Q: The target is an HNH domain-containing protein from bacteria, and the binder is a 91-residue minibinder. The sequences come first, then the question: what does the binder sit on?

Target sequence: MAKSKEKFIYQQLRMATLTYGIRERCLNKTRTREIVGTYKNGKPKYKYFWHCAKCAYSSGDNAQFEADHVQEIGGYHGDWNVVIERMFDEDNMQVLCLGCHSKKTSGFNATRLFKRKV

Starting binder sequence: AFAALIRELLSLNPKDVKNLSSNGQKKFARFFVKAMEENDDAFDMFKKLQKERRKAIRKNRKGRKSKFRKAGKTLFIQLLKLVAEIFEEIG

Backbone model:
């Protein structure tokens, strides 16, 4: 039973993490550059690949991956510093394929944490 | 302390927002939380500003003719708009 104010603040922080910078940096930090051929002049041809942290799936299409928090953020339980550290820590991020991300997301319900605050 | 943090945010170049480190993002998040918790008028104004921004985005999708001149006219409201936009860009 979080106050409306805390719920709104939490949602604004989540929106700040979802749109841009952290996801892009996580994807860029974990990708590998691999040789996939050679140009006519002898120079190597490179392609970026992303890799799921939980399974063996790998692809050159970054749309098949999501950035994910290693340690779940959880809800607000009275200490914003805990929430902020978990949300915005780049070392608390991993790359999952869509399948692994979907399985993990289905097992977690962020609204549940606001229901059992005490 | 709130006015000082707002003044610091106003000095930021929009391009510098994308280069914020994890620690810089945490600093802005702590600033935002502190401002919202310590100032109920700031919280209410920020809520109104976000609602008005969402309305303006919807109107812009239907056409390029937004009649939305200003959500508010005080410097304080303009500072809150800037803070909200910075958070949106770094998230």
């Amino acid at each position: 039973m979080a106050k409306s104010k805390e719920k709104f603040i939490y949602q604004q922080l989540r929106m700040a993490t979802l749109t841009y910078g952290i996801r892009e940096r996580c994807l860029n930090k974990t990708r590998t550059r691999e040789i996939v051929g050679t140009y006519k002049n002898g120079k190597p041809k490179y392609k970026y690949f992303w890799h799921c942290a939980k399974c063996a799936y790998s692809s050159g299409d970054n749309a098949q991956f999501e950035a994910d928090h290693v340690q779940e953020i959880g809800g607000y339980h009275g200490d914003w510093n805990v929430v902020i550290e978990r949300m915005f820590d780049e070392d608390n991020m991993q790359v999952l394929c869509l399948g692994c991300h979907s399985k993990k997301t289905s097992g977690f319900n962020a609204t549940r944490l606001f229901k059992r605050k005490v | 302390a709130f006015a000082a943090l707002i003044r610091e945010l106003l000095s930021l170049n929009p391009k510098d927002v994308k280069n914020l480190s994890s620690n810089g993002q945490k600093k802005f998040a702590r600033f935002f939380v502190k401002a919202m918790e310590e100032n109920d008028d700031a919280f209410d104004m920020f809520k109104k500003l976000q609602k008005e921004r969402r309305k303006a985005i919807r109107k812009n999708r239907k056409g390029r003719k937004s009649k939305f001149r200003k959500a508010g006219k005080t410097l304080f409201i303009q500072l809150l708009k800037l803070v909200a936009e910075i958070f949106e860009e770094i998230g």

A: It sits on a mostly helical face of the target. The greasy part is Phe8, Ile9, Leu13, Ala16, Ile84 and Phe88, with the aromatic rings of Tyr20 and Trp80 nearby. Charges surround it: Lys5, Glu24, Arg25, Glu85, Asp89 and Glu90. The binder meets this face mainly with helices 2 and 3. Its Ala29, Phe32, Val33, Phe43 and Phe46 cover greasy ground, Lys26 and Arg30 pair with target Glu85, and Asp40 pairs with target Lys5. All structures and effects discussed here are computed by a model; they are plausible but untested. Each mutant is compared with the incumbent, the best design so far, and replaces it only if predicted to be better.

Q: Does E37R, made together with E88G, hurt the binder's binding?

A: No, predicted binding is essentially unchanged, and the incumbent stays. Binder Glu37, on helix 2, hydrogen-bonds to target Trp80. Arg37 lies against Trp80 instead and forms a salt bridge with target Glu6, while its backbone bonds to Lys5. Residue 88, on helix 4, has no steady target contact before or after. The new salt bridge may simply offset the lost hydrogen bond.

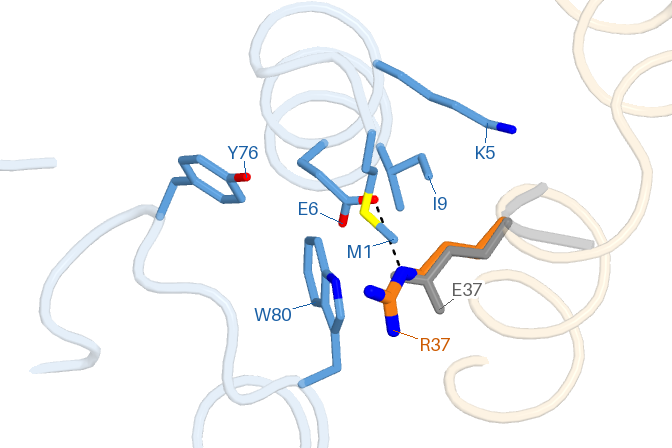
Close-up of E37R, with the old side chain in gray, the new one in orange and target residues including Lys5, Glu6 and Trp80 in blue. Dashes in these pictures mark polar contacts in a single prediction; a bond that most other predictions lack is treated as absent in the text.

Q: Does the pair L20D and S22L disrupt the binder's association with the target?

A: No, association is predicted to be unaffected, so the incumbent stays. Binder residue 20, in the loop before helix 2, only grazes the target: Arg25 as Leu, Tyr20 as Asp. At the start of helix 2, Ser22 hydrogen-bonds to the backbone of target Phe88 and touches Glu90. Leu22 gives up that side-chain bond but covers Tyr20, Phe88 and Glu90. The binder also shifts, costing Lys26, Ala29 and Phe32 one contact each. Greasy contact gained probably balances contact lost.

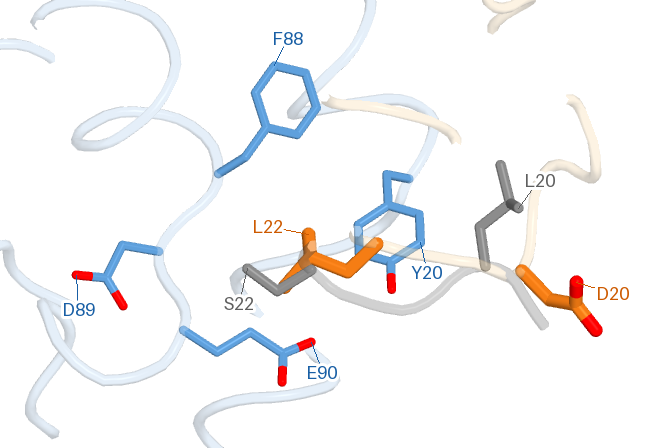
Close-up of L20D and S22L near target Tyr20, Phe88, Asp89 and Glu90.

Q: Summarise the binding consequence of the Q25L and E37P variant for the target.

A: Reduced binding is predicted, and the incumbent stays. Both residues are on binder helix 2, where Gln25 rests on target Phe88 and Glu37 bonds to Trp80. The mutant's modelled placement is too uncertain for its new contacts to be read. Proline tends to break helices, so E37P may be the culprit, but nothing here separates it from Q25L.

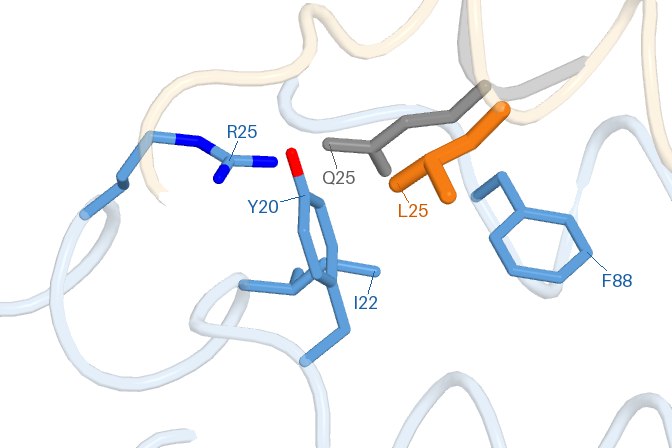
Close-up of Q25L near target Tyr20, Ile22, Arg25 and Phe88.

Q: Is the pair A29E and F43W likely to be harmful to binding?

A: Yes, likely harmful by the prediction; the incumbent stays. Ala29, on binder helix 2, nestles against target Ile84 and Phe88. Glu29 still touches both and reaches Leu13. On helix 3, Trp43 keeps Phe43's contacts with target Lys5 and Phe8, but nearby Gln50 loses its hydrogen bond to Gln12. One plausible reason is that Glu29 puts a charge among greasy residues, though F43W could share the blame.

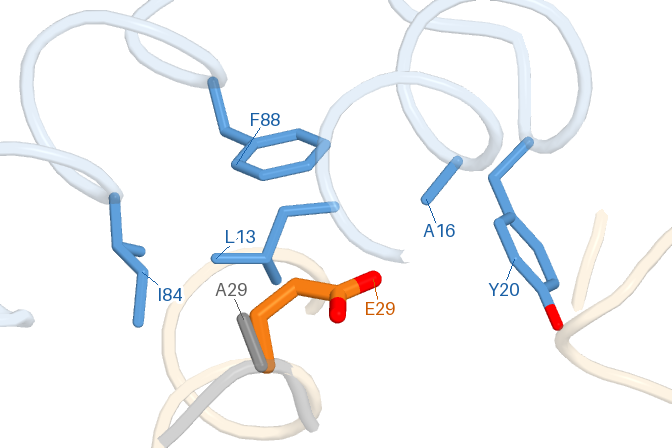
Close-up of A29E near target Leu13, Ala16, Ile84 and Phe88.

Q: I was wondering whether you might tell me if the L20Q and Q50R changes make this binder a weaker binder of the target.

A: Not weaker, just equivalent, by the prediction; the incumbent stays. In the loop, Gln20 gains a backbone hydrogen bond to target Arg25. On helix 3, Arg50 keeps Gln50's hydrogen bond to target Gln12 but leaves Phe8. Elsewhere, binder Lys26 loses touch with Asp89. These small gains and losses may cancel.

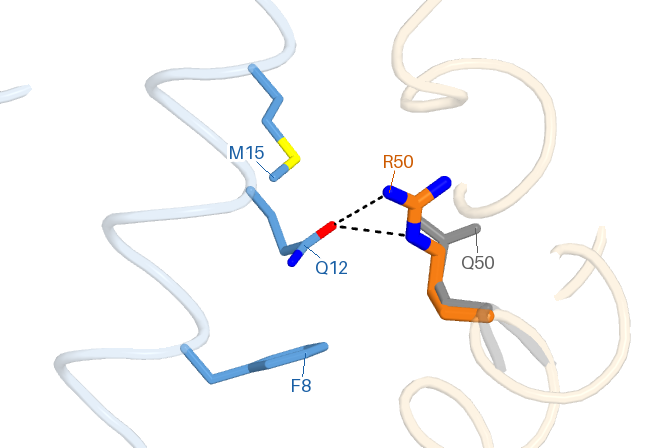
Close-up of Q50R near target Phe8, Gln12 and Met15.

Q: Could you possibly give me your verdict on S22N with Q25M: a help, a hindrance, or neither for binding the target?

A: A help, by the prediction, and this mutant becomes the incumbent. At the start of binder helix 2, Ser22 has one side-chain hydrogen bond, to the backbone of Phe88. Asn22 keeps it and adds side-chain bonds to Tyr20 and the backbone of Glu90, plus a backbone bond to Tyr20. One turn on, Met25 covers both Tyr20 and Phe88, where Gln25 touches only Phe88. Lys26 also gains a salt bridge with Asp89. A polar group at the edge and a greasy one against the rings both seem to suit the site, but the two substitutions arrive together and share the credit.

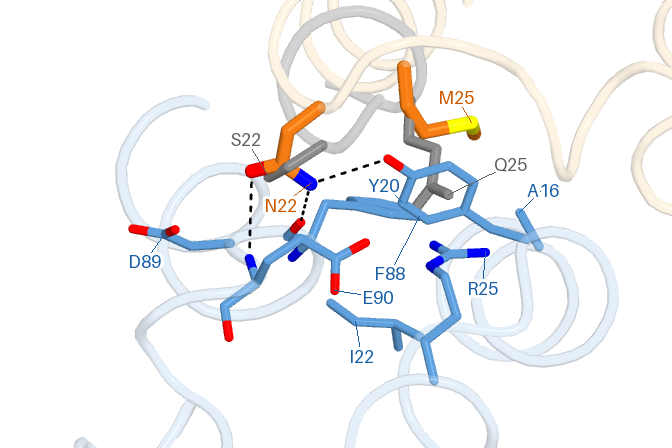
Close-up of S22N and Q25M near target Tyr20, Phe88, Asp89 and Glu90.

Q: Does N22H, combined with F43H, hurt the new incumbent's binding?

A: Yes, it is predicted to hurt binding badly, and the incumbent stays. His22 keeps its bonds to the backbone of Phe88 and, through its own backbone, to Tyr20, but loses the side-chain bonds to Tyr20 and the backbone of Glu90. On helix 3, His43 still touches target Lys5 and Phe8. Histidine is more polar than phenylalanine, so it may suit Phe8 less well. The contacts do not fully explain so large a drop.

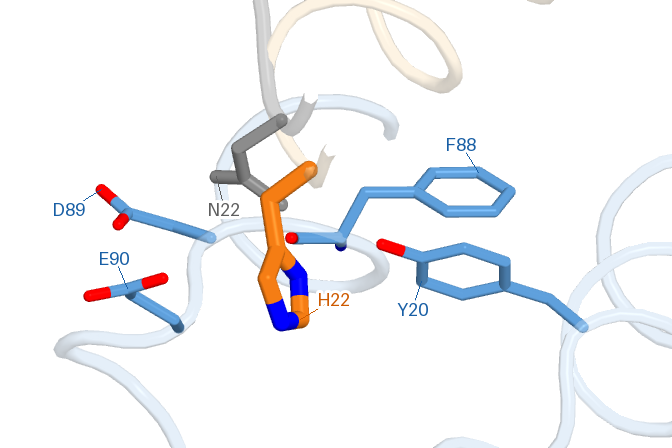
Close-up of N22H near target Tyr20, Phe88, Asp89 and Glu90.

Q: Does the pair N22Y and E37D disrupt the binder's association with the target?

A: Yes, association is predicted to be disrupted, and the incumbent stays. Tyr22 spreads across target Tyr20, Arg25, Phe88, Asp89 and Glu90, yet all of Asn22's side-chain hydrogen bonds vanish. Its neighbour Lys26 also loses Asp89. Further along helix 2, Asp37 keeps the bond to Trp80 and escapes Glu37's closeness to the like-charged Glu6. Perhaps added surface at 22 does not repay the lost polar bonds.

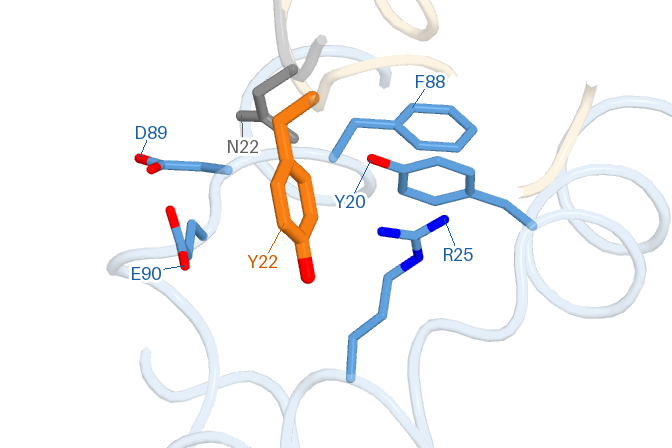
Close-up of N22Y near target Tyr20, Arg25, Phe88, Asp89 and Glu90.

Q: Summarise the binding consequence of the I57Q and K73Q variant for the target.

A: Unaltered binding is predicted, and the incumbent stays. Ile57 is on binder helix 3 and Lys73 in a loop, and neither position has steady target contact before or after. The one change at the interface is that Lys26 loses its salt bridge with Asp89. The neutral result fits two positions away from the target.

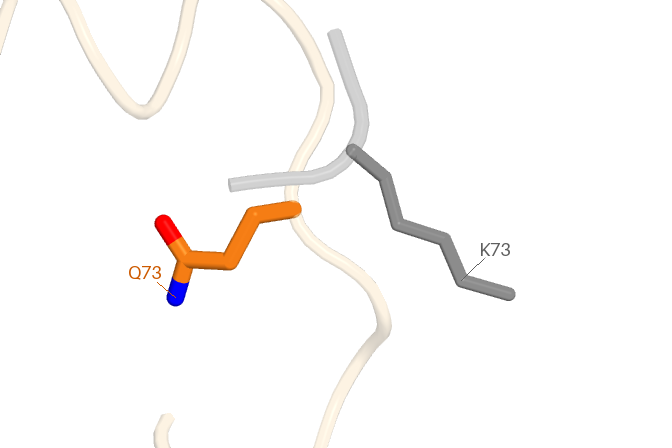
Close-up of K73Q, with no target residue close enough to be drawn.

Q: Is the pair A29Y and R30K likely to be harmful to binding?

A: Yes, likely very harmful by the prediction; the incumbent stays. On helix 2, Tyr29 keeps Ala29's contacts with target Ile84 and Phe88 and adds Leu13 and Ala16. Lys30 keeps Arg30's salt bridge with Glu85 but loses the hydrogen bond to Asn81. Around them, Met25 leaves Phe88 and Asn22 loses its backbone bond to Tyr20. Tyrosine is far larger than alanine and may push the neighbouring contacts away.

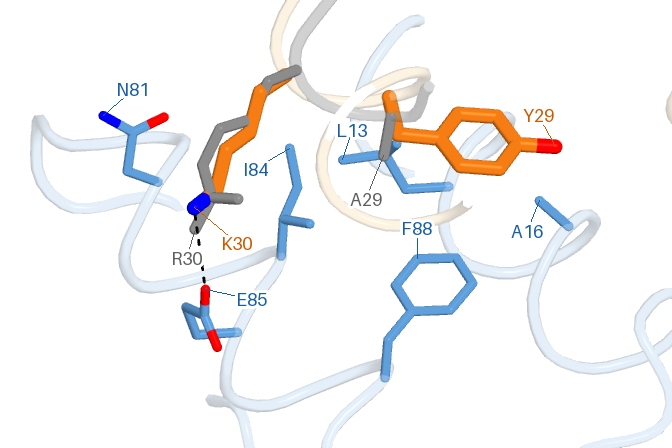
Close-up of A29Y and R30K near target Leu13, Ala16, Asn81, Ile84, Glu85 and Phe88.

Q: I was wondering whether you might tell me if R30M with M36W makes this binder a weaker binder of the target.

A: Yes, a weaker binder is predicted, and the incumbent stays. Met30 touches target Trp80, Asn81 and Ile84 but loses Arg30's salt bridge with Glu85 and hydrogen bond to Asn81. Also on helix 2, Trp36 keeps the backbone bond to Lys5 and the contact with Ile9, and adds Phe8. Nearby, Phe46 and Lys47 each lose a contact. Uncharged methionine cannot answer Glu85, which may matter most, though M36W is not ruled out.

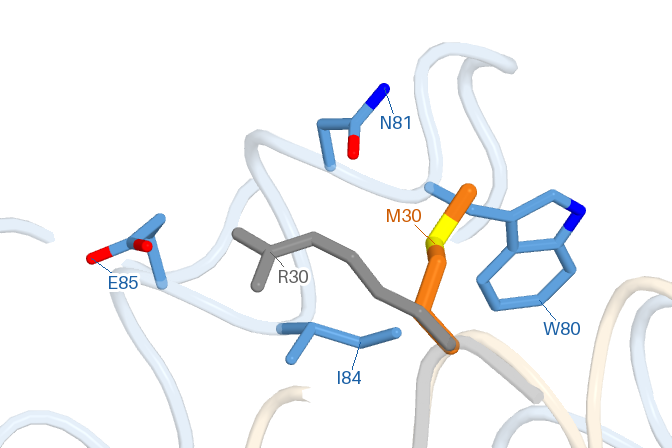
Close-up of R30M near target Trp80, Asn81, Ile84 and Glu85.

Q: Could you possibly give me your verdict on N22H with F46W: a help, a hindrance, or neither for binding the target?

A: A hindrance, by the prediction; the incumbent stays. Here His22 loses every hydrogen bond Asn22 makes and merely touches target Glu90. On helix 3, Trp46 keeps Phe46's contacts with Phe8 and Gln12 and adds a hydrogen bond to Gln12, while Gln50 loses its own. The losses at 22 are the likelier cause, since Trp46 gives up no contact.

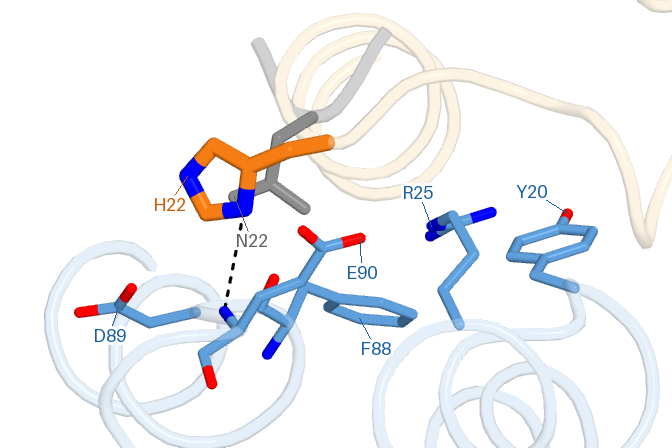
Close-up of N22H near target Tyr20, Arg25, Phe88, Asp89 and Glu90.

Q: Does K26Q, together with F32I, hurt the binder's binding?

A: Yes, it is predicted to hurt binding, and the incumbent stays. Lys26, mid-helix 2, touches target Ile84, Glu85, Phe88 and Asp89 and pairs with both acids. Gln26 keeps only Ile84. Ile32 loses Phe32's contact with Gln12, and Asn22 loses two side-chain bonds. Swapping a positive charge for a neutral side chain beside two acids is a plausible cause, with F32I a possible contributor.

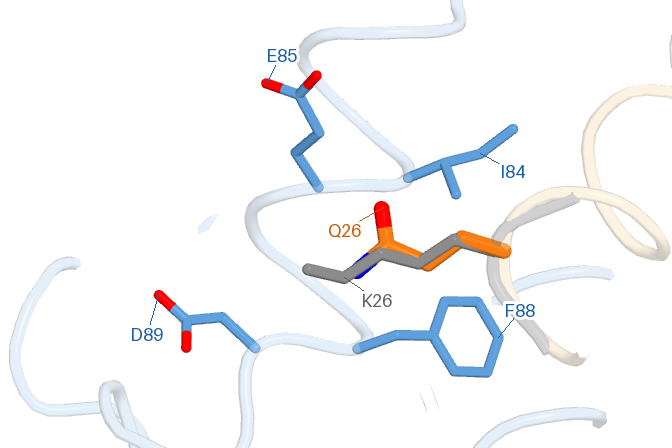
Close-up of K26Q near target Ile84, Glu85, Phe88 and Asp89.

Q: Does the pair K18I and K26Y disrupt the binder's association with the target?

A: Yes, association is predicted to be strongly disrupted, and the incumbent stays. Tyr26 touches the same four target residues as Lys26 but has no salt bridge. In the loop, Ile18 loses Lys18's salt bridge with Glu24 and backbone bond to Arg25. Both substitutions remove a positive charge that faces target acids, which probably explains much of the loss.

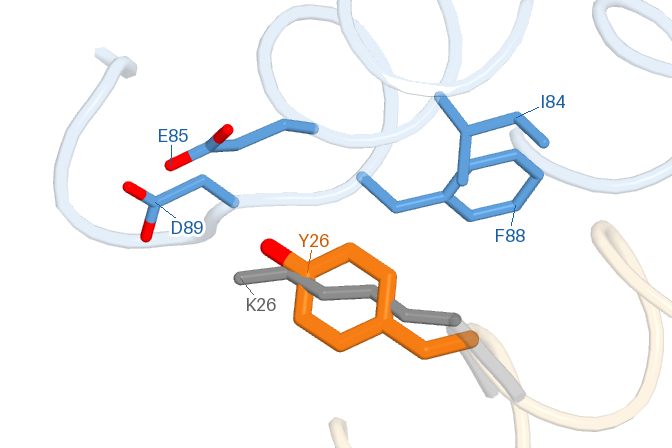
Close-up of K26Y near target Ile84, Glu85, Phe88 and Asp89.

Q: Summarise the binding consequence of the L20Y and S21Q variant for the target.

A: Reduced binding is predicted, and the incumbent stays. In the binder's loop, Leu20 makes a backbone hydrogen bond to target Tyr20; Tyr20 in the binder makes no steady contact. Gln21 rests on the target's Tyr20, which Ser21 only grazes. Asn22 loses its side-chain bonds to Tyr20 and the backbone of Glu90. The bulkier loop may unsettle Asn22 next door.

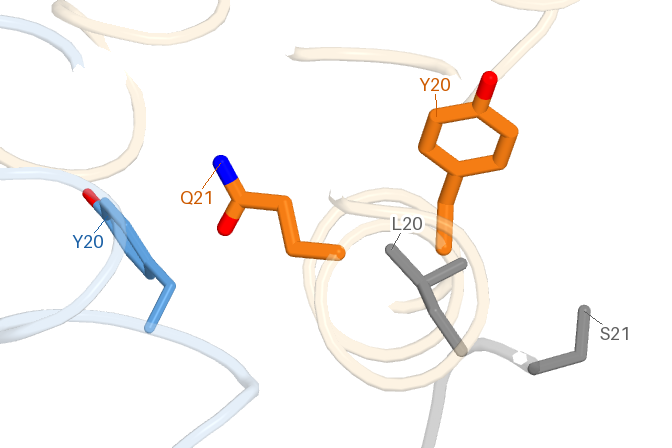
Close-up of L20Y and S21Q near target Tyr20, with the old binder laid onto the new pose.

Q: Is the pair F43Y and L82K likely to be harmful to binding?

A: No, likely beneficial by the prediction, and this mutant becomes the incumbent. On helix 3, Tyr43 keeps Phe43's contacts with target Lys5 and Phe8. Residue 82, on helix 4, has no steady target contact either way. Elsewhere, Phe32 gains Ile9, while Lys26 loses its salt bridge with Asp89. Tyrosine keeps the aromatic ring and adds a polar group, which may suit a spot between a greasy residue and a charged one. The contacts do not settle which substitution helps.

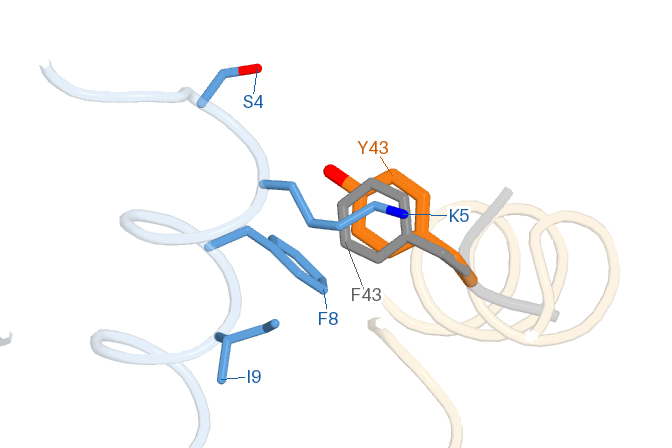
Close-up of F43Y near target Ser4, Lys5, Phe8 and Ile9.

Q: I was wondering whether you might tell me if G72A with F76L makes this binder a weaker binder of the target.

A: Yes, a weaker binder is predicted, and the incumbent stays. Phe76, on helix 4, rests on target Ala16; the smaller Leu76 does not reach it steadily. Residue 72, in the loop before, has no steady contact either way. Phe32 also leaves Ile9. The lost ring at 76 is a reasonable suspect, but G72A is not excluded.

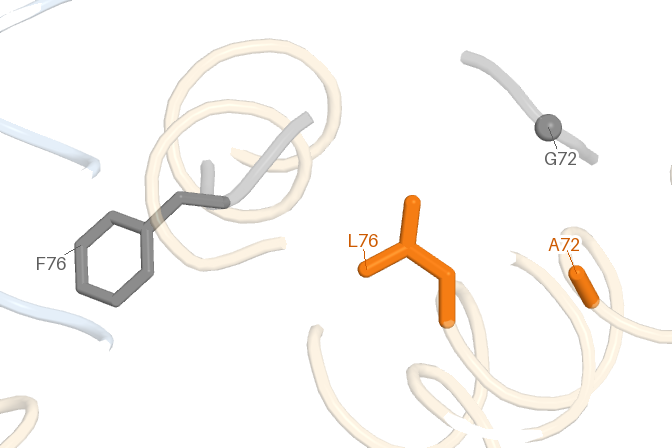
Close-up of G72A and F76L, with the old binder laid onto the new pose and no target residue close enough to be drawn.

Q: Could you possibly give me your verdict on N60Y with K65E: a help, a hindrance, or neither for binding the target?

A: A serious hindrance, by the prediction; the incumbent stays. Residue 60, on helix 3, and residue 65, in a loop, have no steady target contact before or after. Phe32 leaves Ile9 and Phe76 leaves Ala16, while Phe2 and Ala3 gain contacts. These shifts do not explain so large a loss; a disturbance within the binder itself is possible.

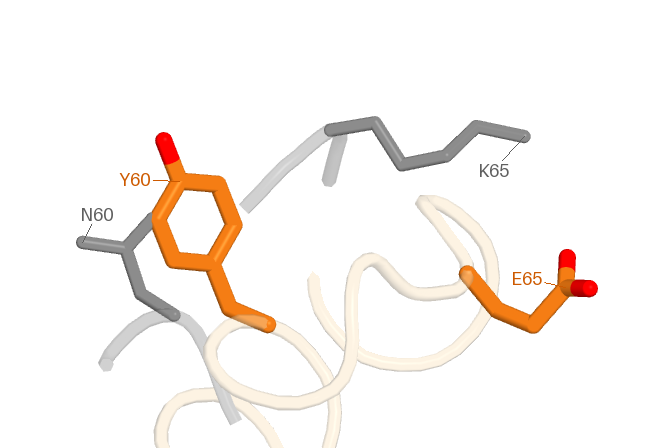
Close-up of N60Y and K65E, with no target residue close enough to be drawn.

Q: Does V17Y, made with L20I, hurt the binder's binding?

A: Yes, it is predicted to hurt binding badly, and the incumbent stays. Both residues are in the binder's loop. Tyr17 settles on target Thr19, which Val17 only grazes, and Ile20 keeps the backbone bond to Tyr20. But Lys18 loses its salt bridge with Glu24, and Ser21 its backbone bond to Tyr20. The much larger Tyr17 may displace the loop.

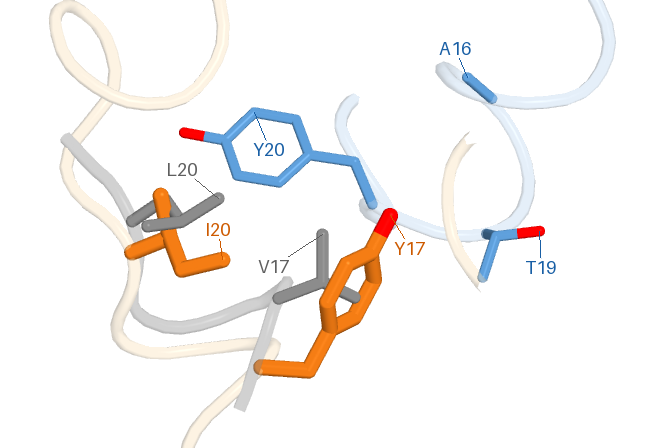
Close-up of V17Y and L20I near target Ala16, Thr19 and Tyr20.

Q: Which design is the overall best, and what does this target want from a binder?

A: The best is the incumbent carrying S22N, Q25M, F43Y and L82K, predicted to bind far better than the start.

Final binder sequence: AFAALIRELLSLNPKDVKNLSNNGMKKFARFFVKAMEENDDAYDMFKKLQKERRKAIRKNRKGRKSKFRKAGKTLFIQLLKKVAEIFEEIG

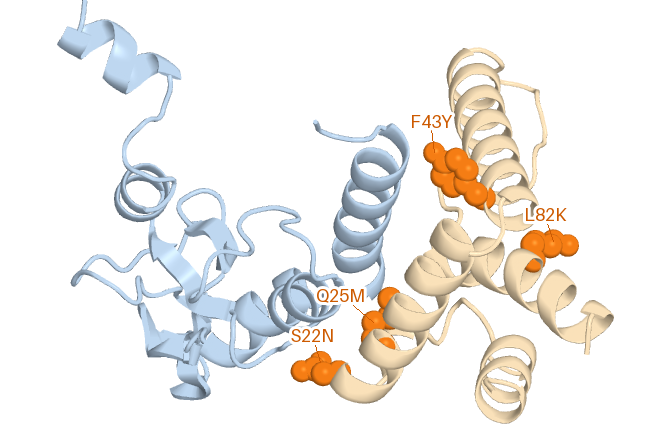
The whole final complex, with the target in pale blue, the binder in pale orange and the side chains that differ from the start as orange spheres.

The predictions favor positive charge facing the target's acids: Lys26 and Arg30 toward Glu85, and Lys18 toward Glu24. At 26, both neutral replacements come with losses; at 30, Lys keeps the charge but is tried only beside A29Y, so its own effect is unknown. Position 22 favors a small polar side chain that can bond to Tyr20 and the backbone of Glu90; His and Tyr there both sit in losing pairs. Position 25 appears to favor greasy Met against Tyr20 and Phe88. Position 29 favors small, uncharged Ala, as both Glu and Tyr accompany losses. Position 43 favors an aromatic ring, with Tyr in the best design, while Phe32, Phe46 and Phe76 supply greasy contact.

The things to avoid are lost charge at 26, bulk or charge at 29, and probably bulk in the loop at 17 and 20. Distance from the target does not guarantee safety: changes at 57 and 73 are tolerated, but those at 60 and 65 are not. Since every mutant carries two substitutions, each of these lessons remains a computed tendency, not a proven rule.